# Editing a nanobody against MarA

The target is the multiple antibiotic resistance protein MarA from Actinomycetes.

Target sequence: MAAAGPVAADARHVLADLLYWVDERLHEPLTAPDLARRANMSTRNLTRRFTATTGVTPLRWLHTRRIHRARELLETTDDSIELIASRTGMGTAATLRRHFHRALGVPPDTYRRTFRNPVP

Starting nanobody, numbered sequentially along the chain: EVQLVESGGGVVQPGGSLRLSCAASGFAIIFFRMSWVRQAPGKGPEWVSSISAGRGRTYYADSVKGRFTISRDNSKNTLYLQMNSLRPEDTALYYCAREDLENGRLTYKSSQGTLVTVSS

Here is the predicted structure of the unmutated complex.
Amino acid sequence: MAAAGPVAADARHVLADLLYWVDERLHEPLTAPDLARRANMSTRNLTRRFTATTGVTPLRWLHTRRIHRARELLETTDDSIELIASRTGMGTAATLRRHFHRALGVPPDTYRRTFRNPVP
Amino acid sequence: EVQLVESGGGVVQPGGSLRLSCAASGFAIIFFRMSWVRQAPGKGPEWVSSISAGRGRTYYADSVKGRFTISRDNSKNTLYLQMNSLRPEDTALYYCAREDLENGRLTYKSSQGTLVTVSS
Repeated sequence: MAAAGPVAADARHVLADLLYWVDERLHEPLTAPDLARRANMSTRNLTRRFTATTGVTPLRWLHTRRIHRARELLETTDDSIELIASRTGMGTAATLRRHFHRALGVPPDTYRRTFRNPVP
Repeated sequence: EVQLVESGGGVVQPGGSLRLSCAASGFAIIFFRMSWVRQAPGKGPEWVSSISAGRGRTYYADSVKGRFTISRDNSKNTLYLQMNSLRPEDTALYYCAREDLENGRLTYKSSQGTLVTVSS
């Protein structure tokens, strides 16, 4: 009976690897072709498979990931808003403030104050 | 279709432990920030814990830190909440949620909930 060895890479595994790769490069100006190249797919095939797996396009997911990383940095570091914008690929503090407020309903400074508890 | 089905609730004495499970279908949980939220009778929703997409960084509300542990098993597509040292104030309906960003705004797709009652 046939062996249980690895089969060809499953789309989920390729997309999970892409996720890890993106998390290390959020500060970079990533494009849909960049993501497709990393996944060893055409842009069209990446978009189709990614949307089927996640319900959103790769670039919408990337934007979501940037917002979530900014939230994580606000919660876990003392980095300035400017540095967080750079580390998450938002570019400027103004851009981060705009996107973060739209996403979470509060400015980043307010978010940090609310969810951090440095000392009671 | 996206579904989240939770289990593991029940009645427990103060100081006891419970483990909640949330089985996901229609999407792969590794790609999303997943959360546990609770709602005590007569109160609004209270965020409890989250686990990030990808590498799985974990976050906790101050009220549960040190007592609750969020985890996931990506191969079973299941989210967990281990609740130790339970207190009467932990009594609530607990549900899991997938965090999405729609039109730039944070939204949730959630389960129906499982009741946890902590009483002597």

All structures here are computed, and each effect on binding is a prediction drawn from them rather than a measurement.

## Trial 1: L to K at position 101

Set against the starting design, the L to K variant is predicted to be a far weaker binder. Binder L101 rests against target H63, T64 and A103, whereas the lysine variant cannot be placed reliably. A charge probably suits this partly buried site poorly. L101 stays.

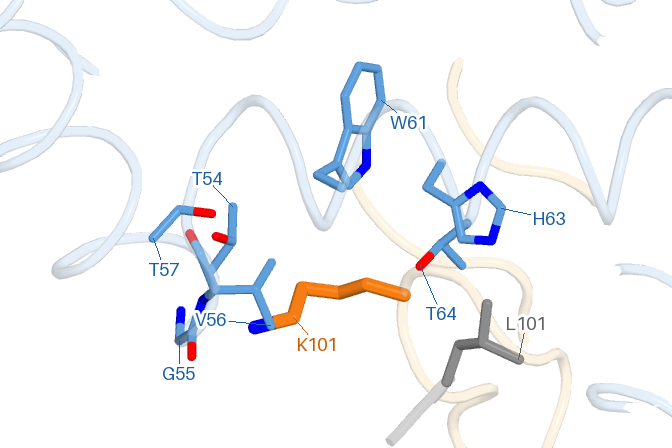
L to K at position 101, overlaid on the earlier pose, with the old side chain gray, the new one orange and target residues, including H63 and T64, blue. These views use one predicted model apiece and draw its polar contacts as dashes; only those that persist from model to model count as bonds in the text.

## Trial 2: I to V at position 30, F to Y at position 32

Together, these edits are expected to make the nanobody bind worse. Binder I30 lies against target Y20, but the shorter valine only grazes target L19. Binder Y32 replaces packing against target T54 with a hydrogen bond to its backbone. A new salt bridge from binder R33 to target E72 apparently cannot offset the lost packing. Neither edit is kept.

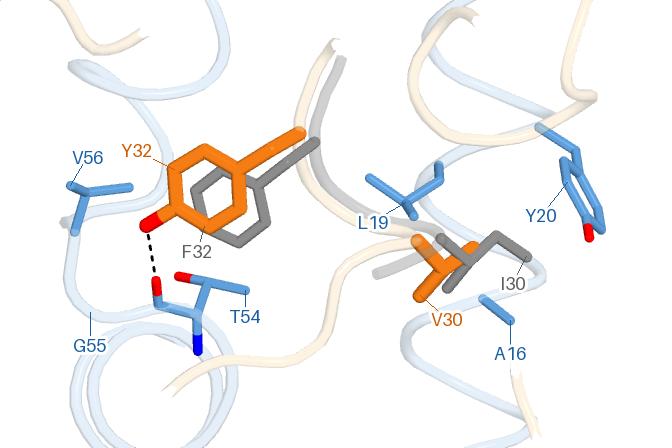
I to V at position 30 and F to Y at position 32, beside target L19, Y20 and T54.

## Trial 3: R to E at position 105, L to H at position 106

Built from the running best, this variant is modelled as much the weaker binder. Binder R105 only brushes the target, but L106 contacts target A103 and L104 and forms a backbone hydrogen bond with A103. The variant has no dependable pose. Polar histidine may suit that nonpolar patch badly, though the charge reversal could also matter. Both edits are dropped.

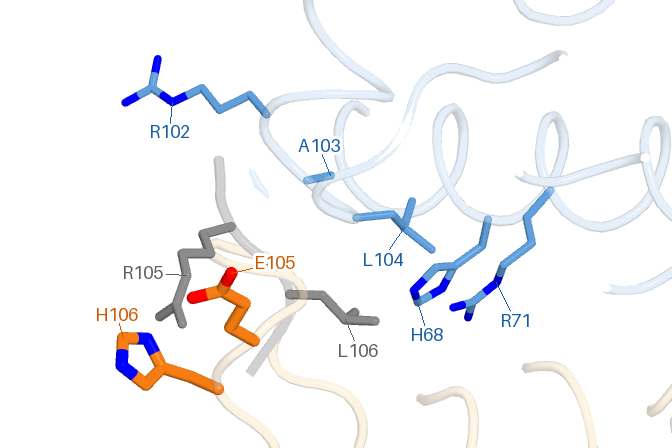
R to E at position 105 and L to H at position 106, overlaid on the earlier pose near target R102, A103 and L104.

## Trial 4: F to D at position 32

The prediction for F to D is a setback. The ring of binder F32 leans on target T54, while the short, charged aspartate makes no lasting contact. Losing that packing seems to outweigh a salt bridge gained between binder R33 and target E72. F32 stays.

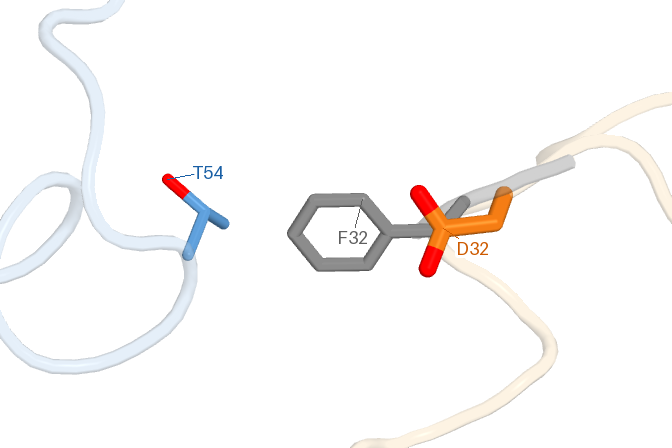
F to D at position 32, beside target T54.

## Trial 5: R to G at position 55, N to F at position 103

Applied together, these edits yield a far looser predicted binder. Binder R55 lies along target Y20 and pairs its charge with target E24, neither of which glycine can do. Binder N103 has a backbone hydrogen bond with target R102. The variant's placement is uncertain and the edits' effects cannot be separated. Both are discarded.

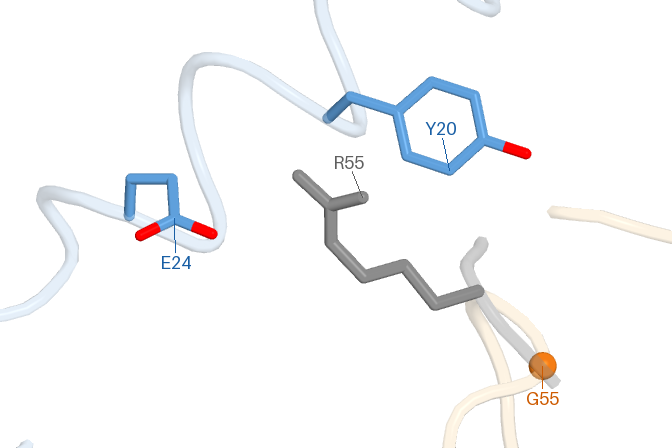
R to G at position 55, beside target Y20 and E24.

## Trial 6: F to Y at position 32

With F to Y alone, binding is expected to decrease relative to the running best. Tyrosine again trades packing against target T54 for a hydrogen bond to its backbone. Together with the aspartate result, this suggests that the site prefers nonpolar contact. Binder F32 is retained.

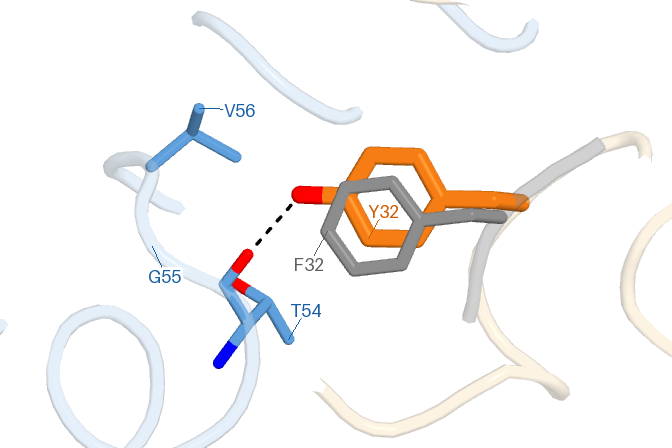
F to Y at position 32, beside target T54, G55 and V56.

## Trial 7: A to P at position 53, T to D at position 107

Set against the running best, this variant is computed to be a far weaker binder. Binder A53 only skims target L19, D23 and R65, and binder T107 has no persistent contact. These sparse contacts do not explain why the variant lacks a reliable pose. Neither edit is kept.

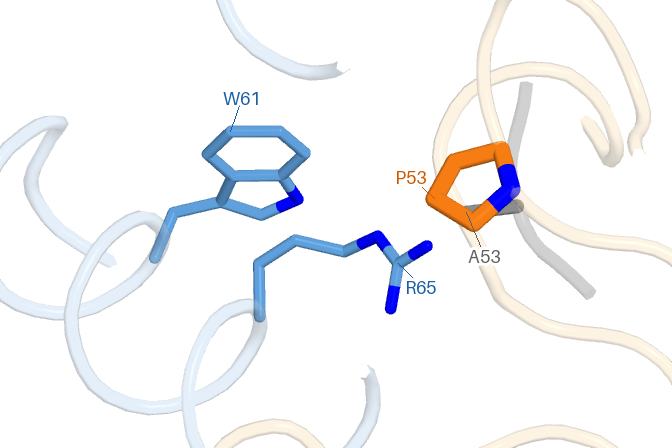
A to P at position 53, beside target W61 and R65.

## Trial 8: R to S at position 55, G to F at position 104

These edits are predicted to make the nanobody bind worse. Serine gives up the arginine's contacts with target Y20 and E24. Binder F104 reaches target T64, I67, H68, A103 and L104, but the pose shifts. Despite some gains elsewhere, backbone hydrogen bonds disappear between binder positions 104 and 106 and target A103, and between binder F31 and target W61. The extra packing seems a poor exchange, and both edits are dropped.

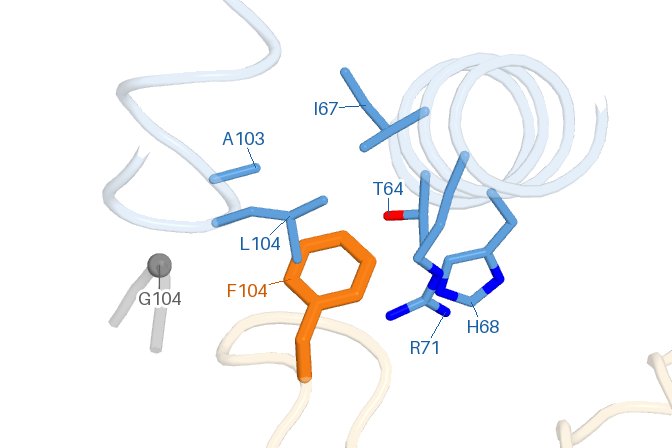
G to F at position 104, with the old binder overlaid on the new pose, near target I67, H68 and A103.

## Trial 9: F to K at position 27, E to Y at position 99

Made from the running best, this variant is predicted to be the weaker binder by far. Binder F27 hardly meets target T53, whereas binder E99 forms a salt bridge with target R71. No trustworthy pose emerges. Removing the charge pair is a plausible cause, but the lysine may contribute. Neither edit carries forward.

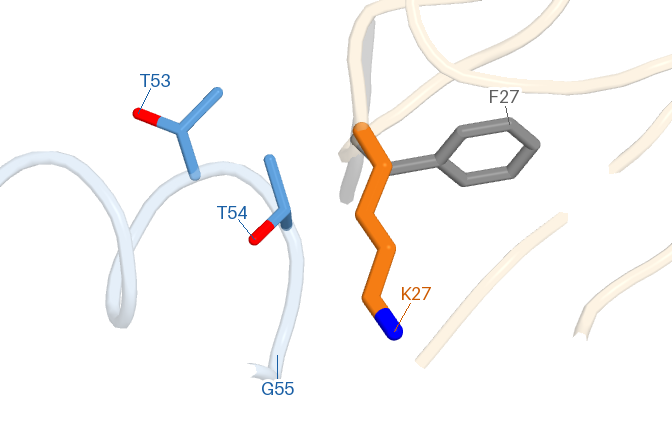
F to K at position 27, beside target T53, T54 and G55.

## Trial 10: R to Y at position 33, L to F at position 106

The computed result for this pair is an improvement. Binder Y33 keeps the arginine's packing against target H68 and R71 without holding a positive charge beside R71. Binder F106 preserves the leucine's contacts and extends to target I67 and H68, while binder E99 gains a hydrogen bond to H68. Reduced repulsion and broader packing may both help. The pair enters the running best.

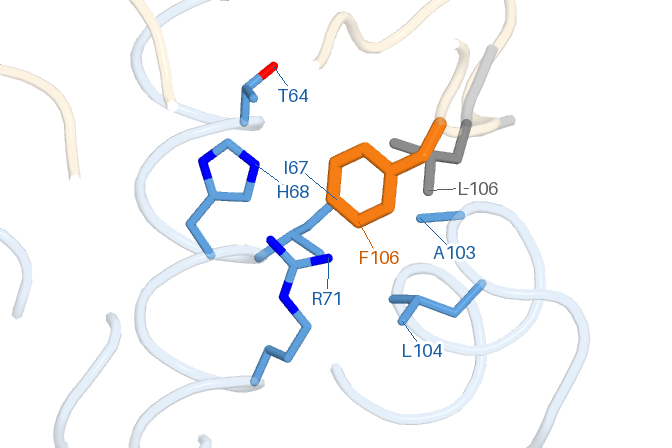
L to F at position 106, beside target I67, H68, A103 and L104.

## Trial 11: F to L at position 106

Applied to the new running best, F to L yields a looser modelled binder. Leucine still meets target A103 and L104 but falls short of I67 and H68. Binder Y33 also loses its packing against target R71, and binder L101 against target I67. This reversal isolates a benefit of phenylalanine when Y33 is present, so F106 stays.

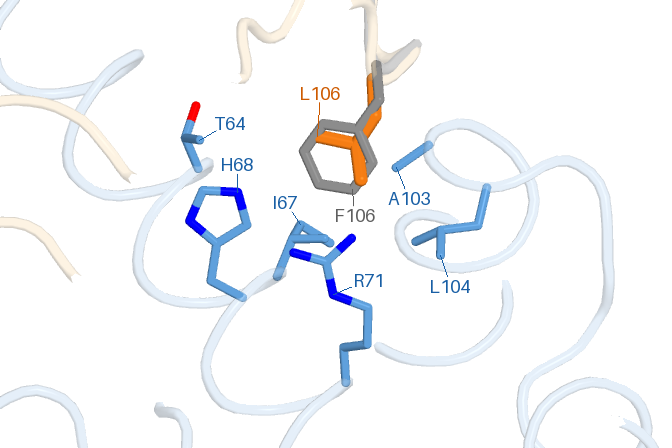
F to L at position 106, beside target I67, H68, A103 and L104.

## Trial 12: G to A at position 104

With G to A, binding is expected to fall sharply. The backbone of binder G104 hydrogen-bonds to that of target A103, and the alanine variant finds no convincing placement. Since the variant carrying phenylalanine here lost that bond, the arrangement may depend on glycine's small size or flexibility. G104 stays.

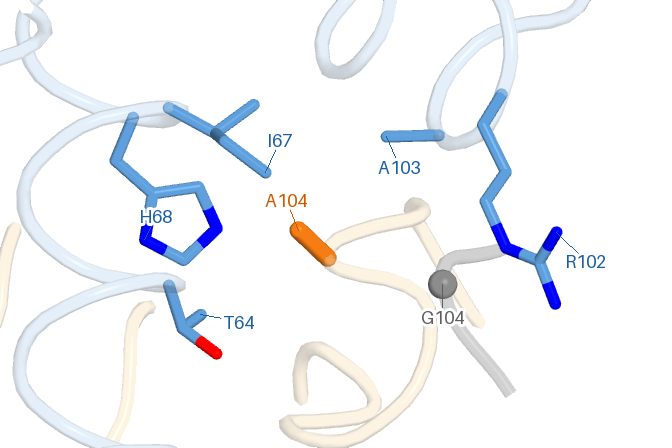
G to A at position 104, overlaid on the earlier pose near target T64, I67 and A103.

## Trial 13: F to H at position 106

Compared with the running best, the F to H variant is a far weaker predicted binder. Binder F106 covers target I67, H68, A103 and L104, while histidine leaves the pose unresolved. Leucine costs less than histidine, so hydrophobicity probably matters more here than having a ring. F106 remains.

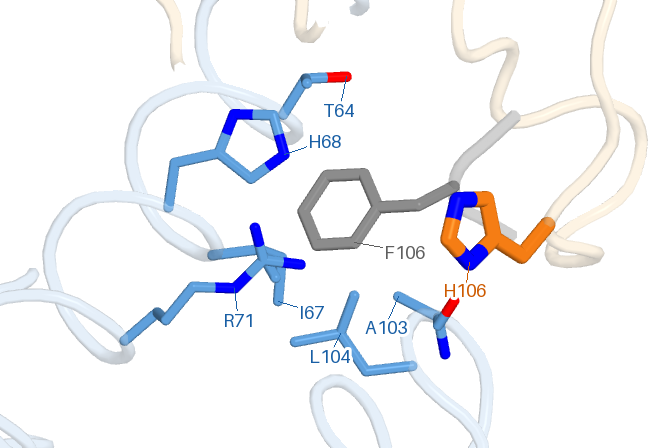
F to H at position 106, beside target I67, H68, A103 and L104.

## Trial 14: Y to I at position 59, N to I at position 103

In the prediction, these edits make the nanobody bind worse. Binder Y59 touches and hydrogen-bonds to target E72, whereas I59 settles against target E75 and F115. Binder I103 loses the backbone hydrogen bond with target R102, and binder F31 and L101 also give up contacts. Either edit could be responsible, and neither is kept.

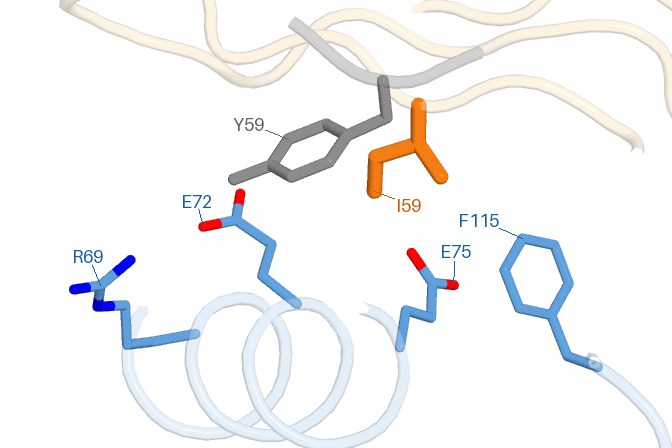
Y to I at position 59, beside target E72, E75 and F115.

## Trial 15: A to W at position 28, Y to N at position 59

Derived from the running best, this variant is modelled as the stronger binder. Binder A28 scarcely reaches target R12, but the broad tryptophan ring lies against target R12 and T53. Binder N59 gives up target E72 and only brushes E75 and F115. The contacts point to tryptophan as the likelier source of the gain, although neither edit is tested alone. Both carry forward.

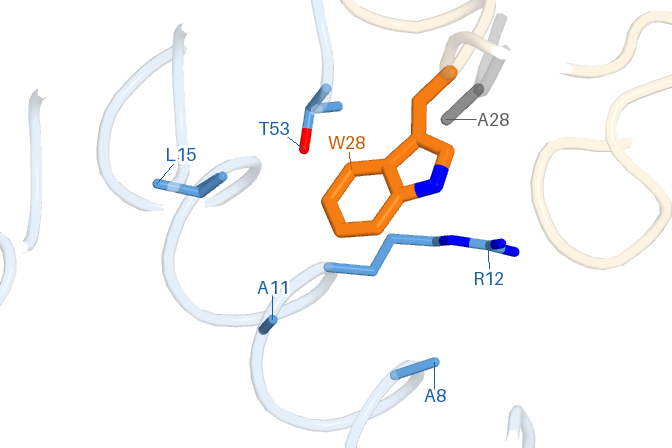
A to W at position 28, beside target A11, R12 and T53.

## Trial 16: A to P at position 53

On its own, A to P is a predicted improvement. Alanine and proline both sit against target R65, and binder Y33 gains a hydrogen bond to target E72. Proline may steady the loop in a useful shape. The loss in trial 7 could therefore reflect the accompanying aspartate or the different surrounding sequence. P53 is kept.

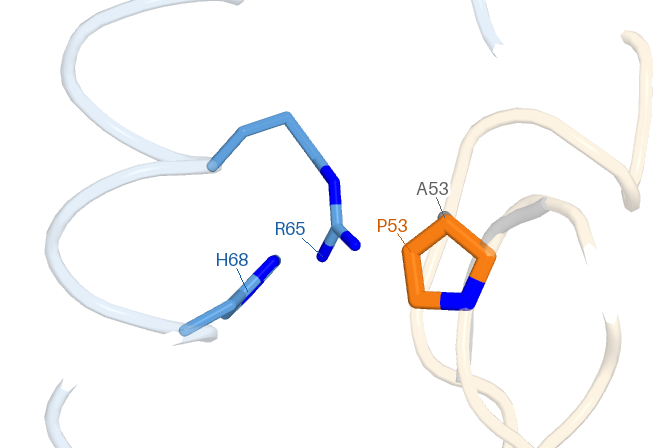
A to P at position 53, beside target R65 and H68.

## The resulting design

The overall best comes from trial 16 and is predicted to bind far better than the start, with a confidently modelled interface. Its new residues are W28, Y33, P53, N59 and F106.

Final sequence: EVQLVESGGGVVQPGGSLRLSCAASGFWIIFFYMSWVRQAPGKGPEWVSSISPGRGRTNYADSVKGRFTISRDNSKNTLYLQMNSLRPEDTALYYCAREDLENGRFTYKSSQGTLVTVSS

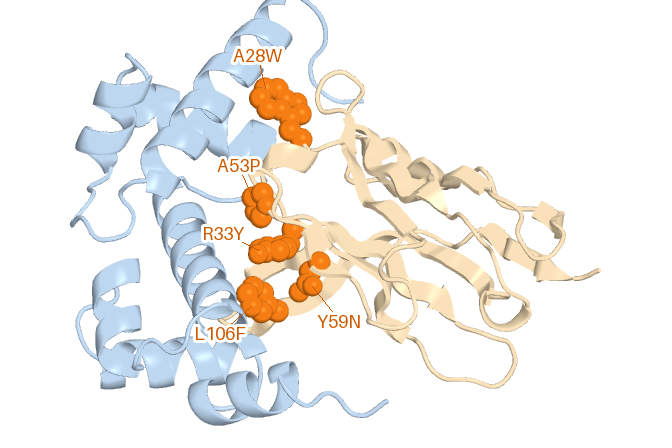
The whole final complex, with the target pale blue, the binder pale orange and side chains that differ from the start as orange spheres.

## What MarA wants from a binder

The predictions favor hydrophobic packing in two regions. Around target R12, L15, L19, T53 and T54, it comes from binder W28, F31 and F32. Around target I67, H68, A103 and L104, it comes from binder L101 and F106, with phenylalanine preferred to leucine at position 106. Proline at binder position 53 suits the final sequence.

The favored design also pairs binder R55 with target E24 and binder E99 with target R71, and places an uncharged Y33 by target H68 and E72. Binder N103, G104 and F106 hold target R102 and A103 through backbone hydrogen bonds. Support for positions 28, 33, 55, 99 and 103 rests on contacts and paired edits, and for F31 on contacts alone.

The predictions disfavor added polarity or charge at binder positions 32, 101 and 106, replacing the glycine at position 104, and gaining packing at the expense of the backbone hydrogen bonds and those salt bridges.